Student: The target is a ferrous iron transporter FeoA-like domain-containing protein, or possibly one domain of it: MKKGIKKLSSLATGKSAVIIEFEKDDLHIKLMEMGCVPGETVKIEKIAPLGDPISIMVAGYNLSLRKTEADHIWVEEI

The binder is a nanobody, numbered sequentially along its chain, and it starts as: EVQLVESGGGLVQAGGSLRLFCAASGFTLSDYHVAWLRQAPGKRREWVAMIFPSGGTHWADSVKDRFTISRDNAKNTVSLQMNSLKPEDTAIYFCAAFPPSKDIDEENAAHWGQGTQVTVSS

The predicted pose of the binder on its target:
């Protein structure tokens, strides 16, 4: 049984997911250059109190995303 | 009136093919994530495939390489080509439209079709 597809910004701290798609805009190029590519596993390390920024582990390093950036990444929770 | 309607279901022998269609009226389907789900008797509804407004697609492992989802924005439809059908593919198939602003969960569907029965005989 598979869970639904979530925005990365909706994933709770400590959860992991696989990146599957991006929102239809130009931000995805920047996200991919930072290591957020389809097929990559991400883990939510920390979410700041107001939901922004969101600290993730991806591609072997920590990356800090604004909520608006995380809103552009679709993931399937593991 | 706003409607999402499935068609194309039926009885087919194992190894055969069917093409399902999901047609929208009263709203523009191209702005939505569209998914096919299925429910076999006595089982929970499961995700089959989905297509994003970008054209990107995602599949359940059980149907990978056998099913193809595609979008025809001019006709305001999404279709599911099902090849190499197996008896375990027997289910009611539903299409659902999900608004772009929310997670793609069953509870967030904006529109559901009524379902179309697919029966695969051995």
């Amino acid at each position: 049984m598979k869970k639904g597809i979530k925005k990365l910004s909706s994933l709770a701290t400590g959860k992991s997911a696989v990146i599957i798609e991006f929102e239809k805009d130009d931000l995805h190029i920047k996200l991919m250059e930072m290591g957020c590519v389809p097929g990559e596993t991400v883990k939510i390390e920390k979410i700041a109190p107001l939901g922004d920024p969101i600290s993730i582990m991806v591609a072997g390093y920590n990356l800090s995303l604004r909520k608006t950036e995380a809103d552009h990444i679709w993931v399937e929770e593991i | 009136e706003v409607q999402l309607v499935e068609s194309g279901g039926g009885l087919v022998q194992a190894g055969g093919s069917l093409r399902l269609f999901c047609a929208a009226s009263g709203f523009t389907l191209s702005d939505y994530h569209v998914a096919w789900l299925r429910q076999a008797p006595g089982k929970r509804r499961e995700w089959v495939a989905m297509i994003f407004p970008s054209g990107g697609t995602h599949w359940a492992d059980s149907v990978k390489d056998r099913f193809t989802i595609s979008r025809d924005n001019a006709k305001n439809t999404v279709s599911l080509q099902m090849n190499s059908l197996k008896p375990e593919d027997t289910a009611i198939y539903f299409c659902a439209a999900f608004p772009p602003s929310k997670d793609i969960d069953e509870e967030n569907a904006a529109h559901w079709g009524q379902g179309t029965q697919v029966t695969v005989s051995s």

How does it sit on the target?

Tutor: All structures and outcomes here are computed, and none is confirmed by experiment. In CDR2, the binder's F52 lies against target I20, E21 and W74, while S54 and H58 hydrogen-bond to target E21 and E76, respectively. In CDR3, D103 and I104 engage the target's N-terminal stretch. Binder H33, W47 and M50 rest on target W74, G4 and I5, in that order. This design is our template until a mutant outranks it.

Student: Binder I104 packs against target I5 and W74 and shares a backbone hydrogen bond with I5. Is predicted binding enhanced by I104→W?

Tutor: No, diminished. The mutant has no reliable pose, but tryptophan may be too bulky for the space isoleucine fills.

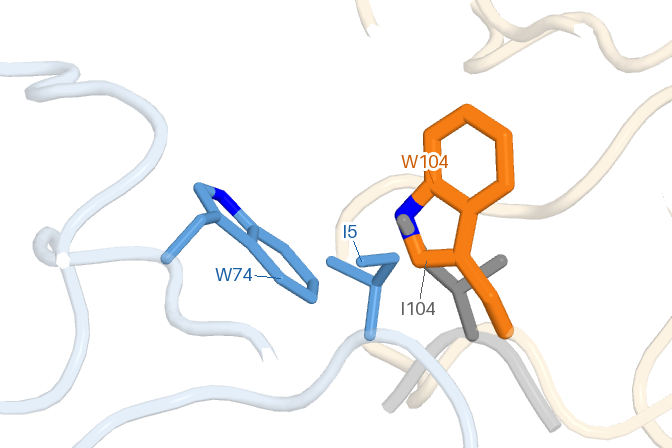
I104→W beside target I5 and W74, with the old side chain gray, the new one orange and target residues blue. Dashes in these pictures mark polar contacts in a single prediction; the discussion ignores those that don't recur across predictions.

Student: Binder F52 covers target I20, E21 and W74, and binder G56 grazes that same E21. Do F52→Y and G56→R help or hurt?

Tutor: They hurt predicted binding. One adds a hydroxyl and the other a long, positive side chain, but the placement is uncertain and their effects can't be separated.

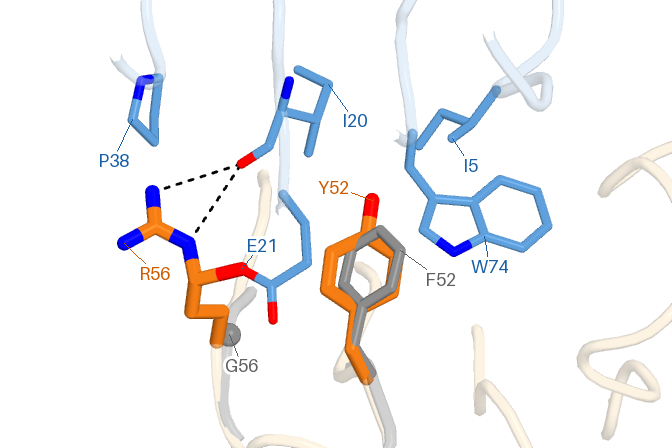
F52→Y and G56→R with target I5, I20, E21, P38 and W74.

Student: Binder H58 touches target I20 and hydrogen-bonds to E76, while binder S101 brushes target K7. Would H58→Y with S101→G strengthen the grip?

Tutor: No, the modelled grip weakens. Glycine might loosen CDR3, though without a dependable pose either change could be responsible.

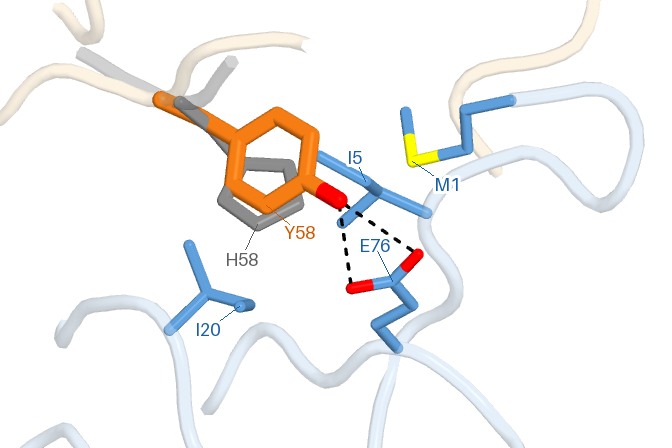
H58→Y with target M1, I5, I20 and E76.

Student: Is binding enhanced by F52→Y with G56→D, putting an acid where the binder's glycine skims target E21?

Tutor: No, it is predicted to diminish, and the pose is unclear. Aspartate could repel that glutamate, but both charges at position 56 fare poorly, which casts suspicion on the shared tyrosine or the loss of glycine.

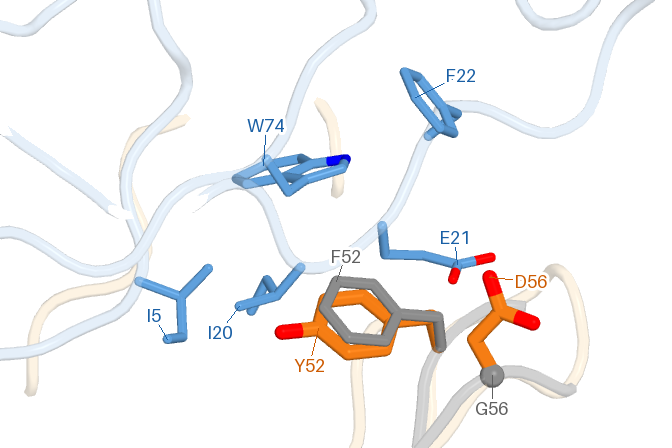
F52→Y and G56→D laid onto the template's pose, with target I5, I20, E21, F22 and W74.

Student: Binder D105 only just reaches target G4 and I5. Does D105→I help or hurt when paired with H58→Y, over target I20 and E76?

Tutor: Neither: predicted binding is about the same, so the template stays. The contacts are too uncertain to show whether both changes are neutral or they cancel.

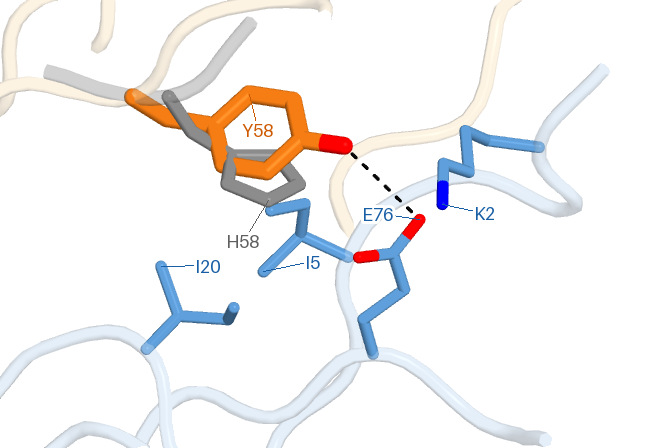
H58→Y with target K2, I5, I20 and E76.

Student: Would F52→Y alone, at the ring facing target I20, E21 and W74, strengthen the grip?

Tutor: No, it weakens the computed grip, so the hydroxyl is unfavorable by itself. No firm pose emerges, but burying a polar group near target I20 and W74 could be costly.

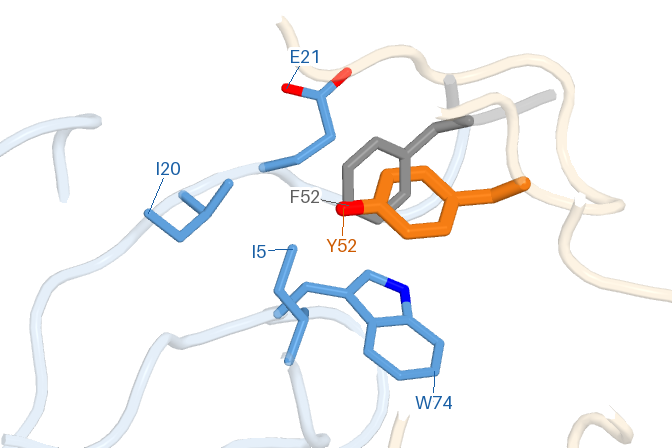
F52→Y with target I5, I20, E21 and W74.

Student: Binder D103 leans on target K6 and hydrogen-bonds to the target's K7 backbone and S10. Is binding enhanced by D103→R?

Tutor: No, the prediction is diminished binding, with no settled geometry. Arginine probably cannot replace aspartate as a hydrogen-bond acceptor, and it brings positive charge toward two lysines.

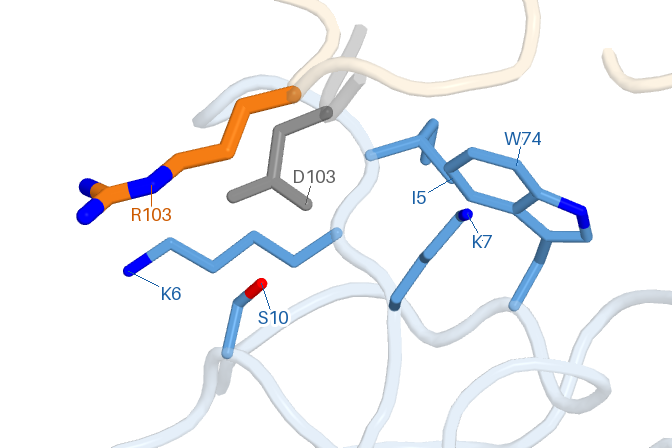
D103→R laid onto the template's pose, with target I5, K6, K7, S10 and W74.

Student: Binder H58 meets target I20 and E76, and binder I104 meets target I5 and W74. Do H58→Y and I104→H help or hurt?

Tutor: They are predicted to hurt. A polar histidine may suit isoleucine's greasy site poorly, though the change isn't isolated and the pose is doubtful.

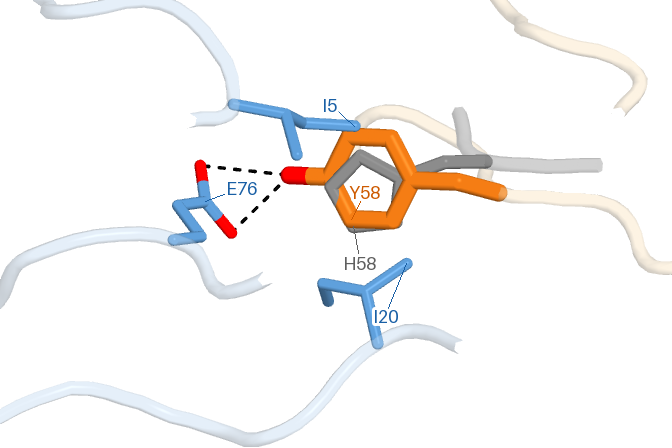
H58→Y with target I5, I20 and E76.

Student: Binder P53, in CDR2, makes only glancing contact with target K24. Would P53→T strengthen the grip?

Tutor: Yes, it strengthens predicted binding, and this mutant becomes the template. T53 has no consistent target contact itself. However, binder F52 now reaches target I5, binder A60 meets target M1, and the backbone of binder P100 hydrogen-bonds to target K7. Replacing proline may let the loop settle differently.

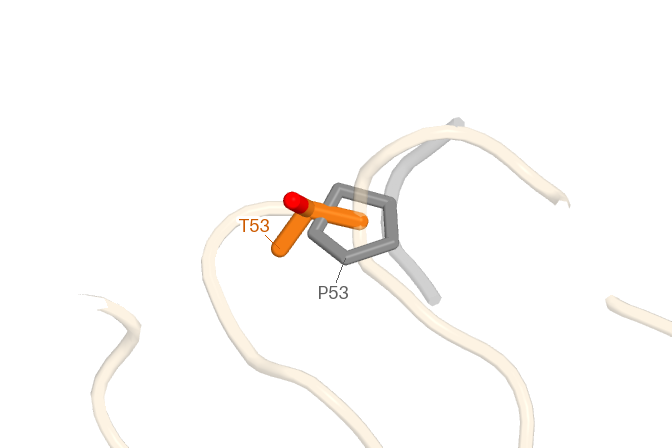
P53→T, with no target residue close enough to draw.

Student: So binder F52 now touches target I5, I20, E21 and W74, and P100 has that backbone bond. Is binding enhanced by F52→E with P100→Q?

Tutor: No, predicted binding is greatly diminished, and the pose is unreliable. Glutamate plausibly sacrifices aromatic packing while placing a like charge beside target E21. Losing the proline may also disturb CDR3.

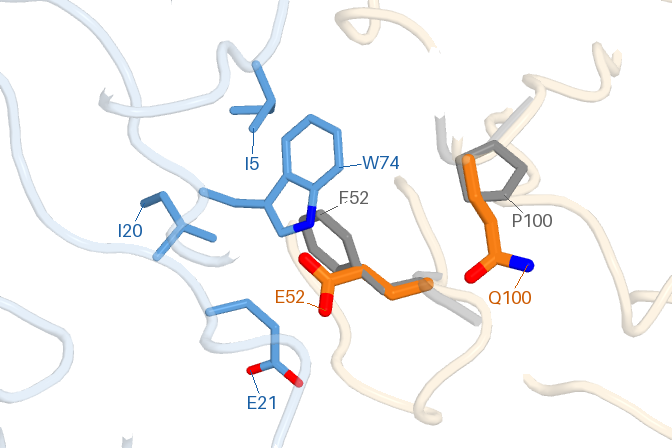
F52→E and P100→Q laid onto the template's pose, with target I5, I20, E21 and W74.

Student: In this template, binder H58 lies against target M1 and I20 and hydrogen-bonds to E76. Does H58→W help or hurt?

Tutor: It hurts modelled binding. The new contacts are uncertain, but the double ring may be too large to fit while keeping that bond.

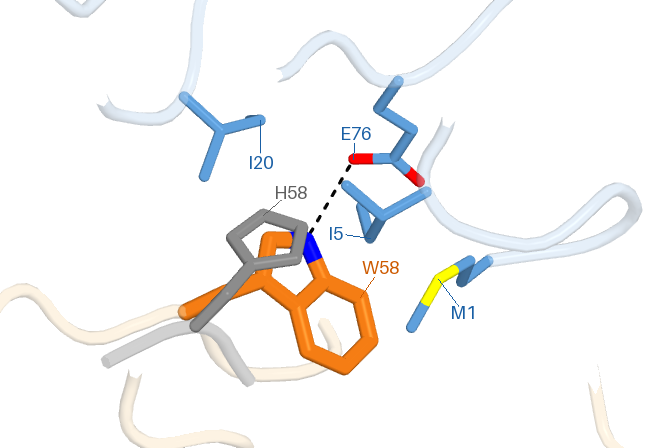
H58→W with target M1, I5, I20 and E76.

Student: Binder S101 still brushes target K7. Would S101→D strengthen the grip alongside F52→Y, over target I5, I20, E21 and W74?

Tutor: No, the predicted grip is far weaker, with no trustworthy pose. Tyrosine is already unfavorable alone in the starting design, so the aspartate's share is unknown.

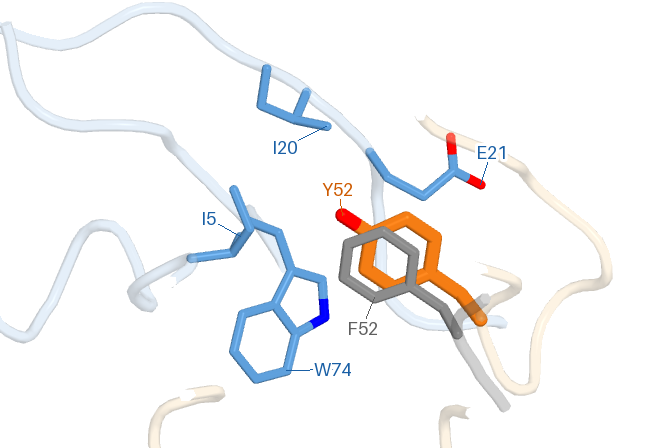
F52→Y with target I5, I20, E21 and W74.

Student: Binder M50, in CDR2, rests on target M1 and I5, while binder D105, in CDR3, grazes target G4. Is binding enhanced by M50→I with D105→I?

Tutor: Yes, greatly enhanced in the prediction, and both join T53 in the template. Binder I50 keeps methionine's partners and I105 packs against target K6, although the binder's A60 contact and P100 bond disappear. The stiffer I50 may fit more snugly, and I105 may cover the lysine's hydrocarbon stem. Neither change can take sole credit.

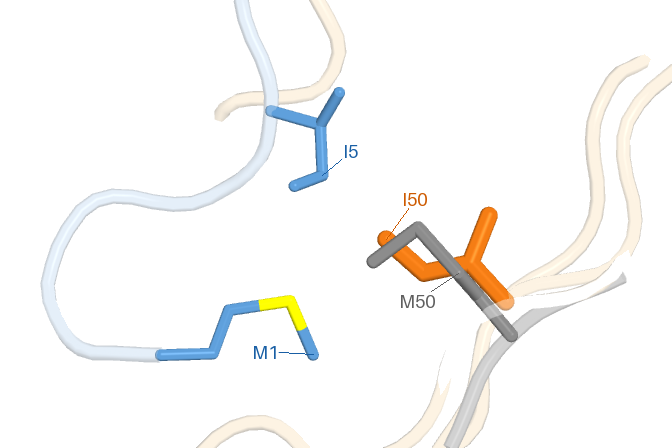
M50→I with target M1 and I5.

Student: Binder I104 still contacts target I5 and W74, with its backbone bond to I5. Does I104→L help or hurt?

Tutor: It hurts computed binding. Leucine keeps the same partners and the bond, so the contacts don't explain the loss. Isoleucine's particular shape may matter, which would also fit the tryptophan and histidine mutants.

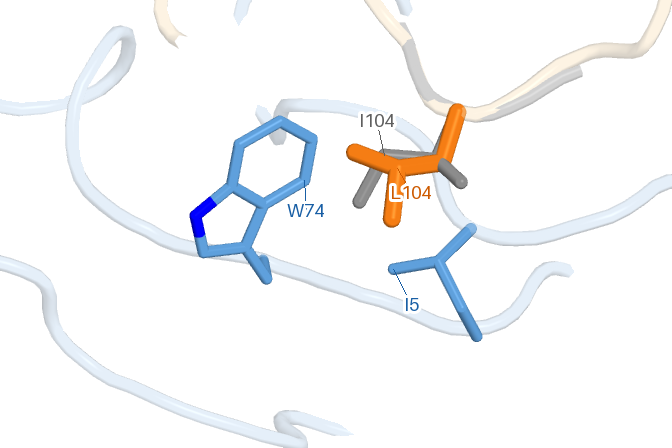
I104→L with target I5 and W74.

Student: Would the same I104→L strengthen the grip together with D103→S, replacing the aspartate that holds target K6, K7 and S10?

Tutor: No, the modelled grip is much weaker, and the pose is uncertain. The drop exceeds that with leucine alone, suggesting that short, neutral serine cannot do aspartate's job.

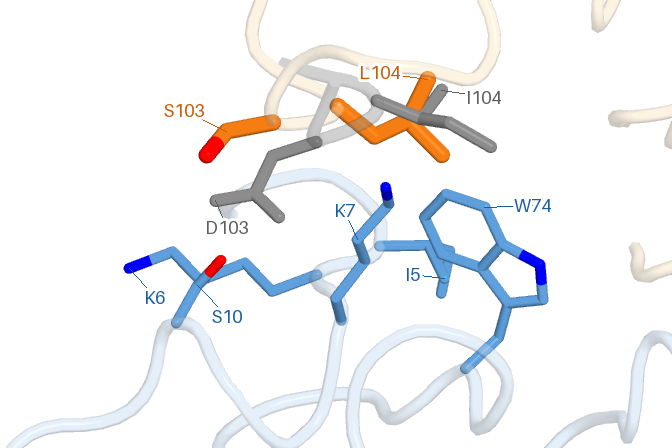
D103→S and I104→L laid onto the template's pose, with target I5, K6, K7, S10 and W74.

Student: Is binding enhanced by D103→Q alone, at that same site beside target K6, K7 and S10?

Tutor: No, it is predicted to fall sharply. Glutamine keeps the contact with target K6 and the bond to the K7 backbone, but loses the bond to S10. Binder H58 also parts from target I5, and binder I105 from target K6. Taken with arginine and serine, this suggests the site needs a compact, negative acceptor.

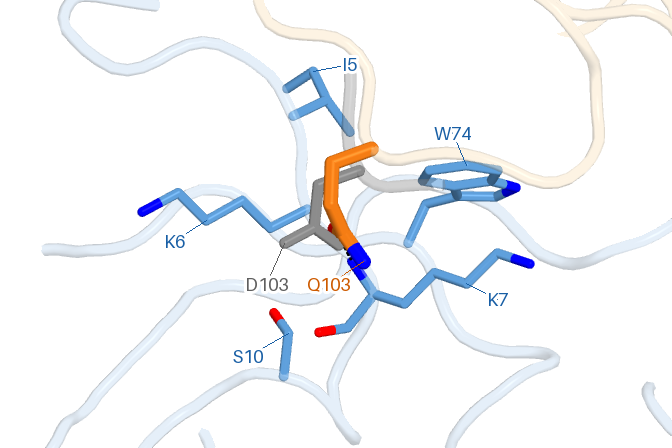
D103→Q with target I5, K6, K7, S10 and W74.

Student: Binder H33, in CDR1, rests on target W74. Binder H58 touches target M1, I5 and I20 and hydrogen-bonds to E76. Do H33→N and H58→Y help or hurt?

Tutor: They help predicted binding, and both enter the template. N33 scarcely reaches target W74, while Y58 keeps histidine's contacts and adds packing against target E76. Binder S54 gains contact with target K24, and the backbone bond to target K7 passes from binder S101 to P100. Tyrosine may fill its site better, but its other pairings bring no gain, so any benefit may depend on N33 or the changes already carried forward.

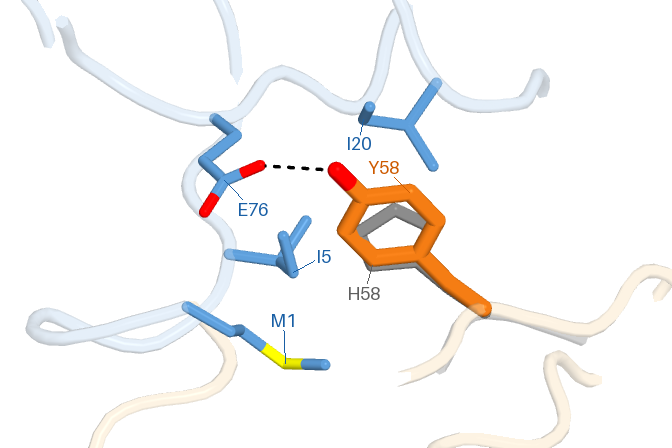
H58→Y with target M1, I5, I20 and E76.

Student: Which design ranks highest overall?

Tutor: The one carrying H33→N, M50→I, P53→T, H58→Y and D105→I. It has a confidently modelled interface and is predicted to bind far better than the start: EVQLVESGGGLVQAGGSLRLFCAASGFTLSDYNVAWLRQAPGKRREWVAIIFTSGGTYWADSVKDRFTISRDNAKNTVSLQMNSLKPEDTAIYFCAAFPPSKDIIEENAAHWGQGTQVTVSS

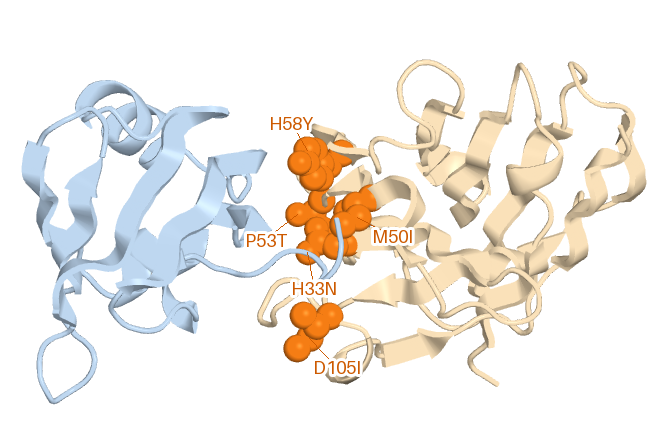
The whole final complex, with the target pale blue, the binder pale orange and side chains that differ from the start as orange spheres.

Student: What does this target want from a binder?

Tutor: The predictions favor closely fitted nonpolar side chains over the target's M1, I5, I20 and W74. Binder F52 and I104 are central to that packing, with W47 and I50 alongside. Around them, binder D103 supplies a short acid near target K6, K7 and S10, while binder S54 and Y58 offer hydroxyls to target E21 and E76.

On the binder, threonine is favored over proline at 53, probably indirectly. I50 with I105, and N33 with Y58, are supported only as pairs. The predictions argue against a hydroxyl or an acid at 52, tryptophan at 58, giving up the aspartate at 103, and replacing isoleucine at 104, even with something as similar as leucine.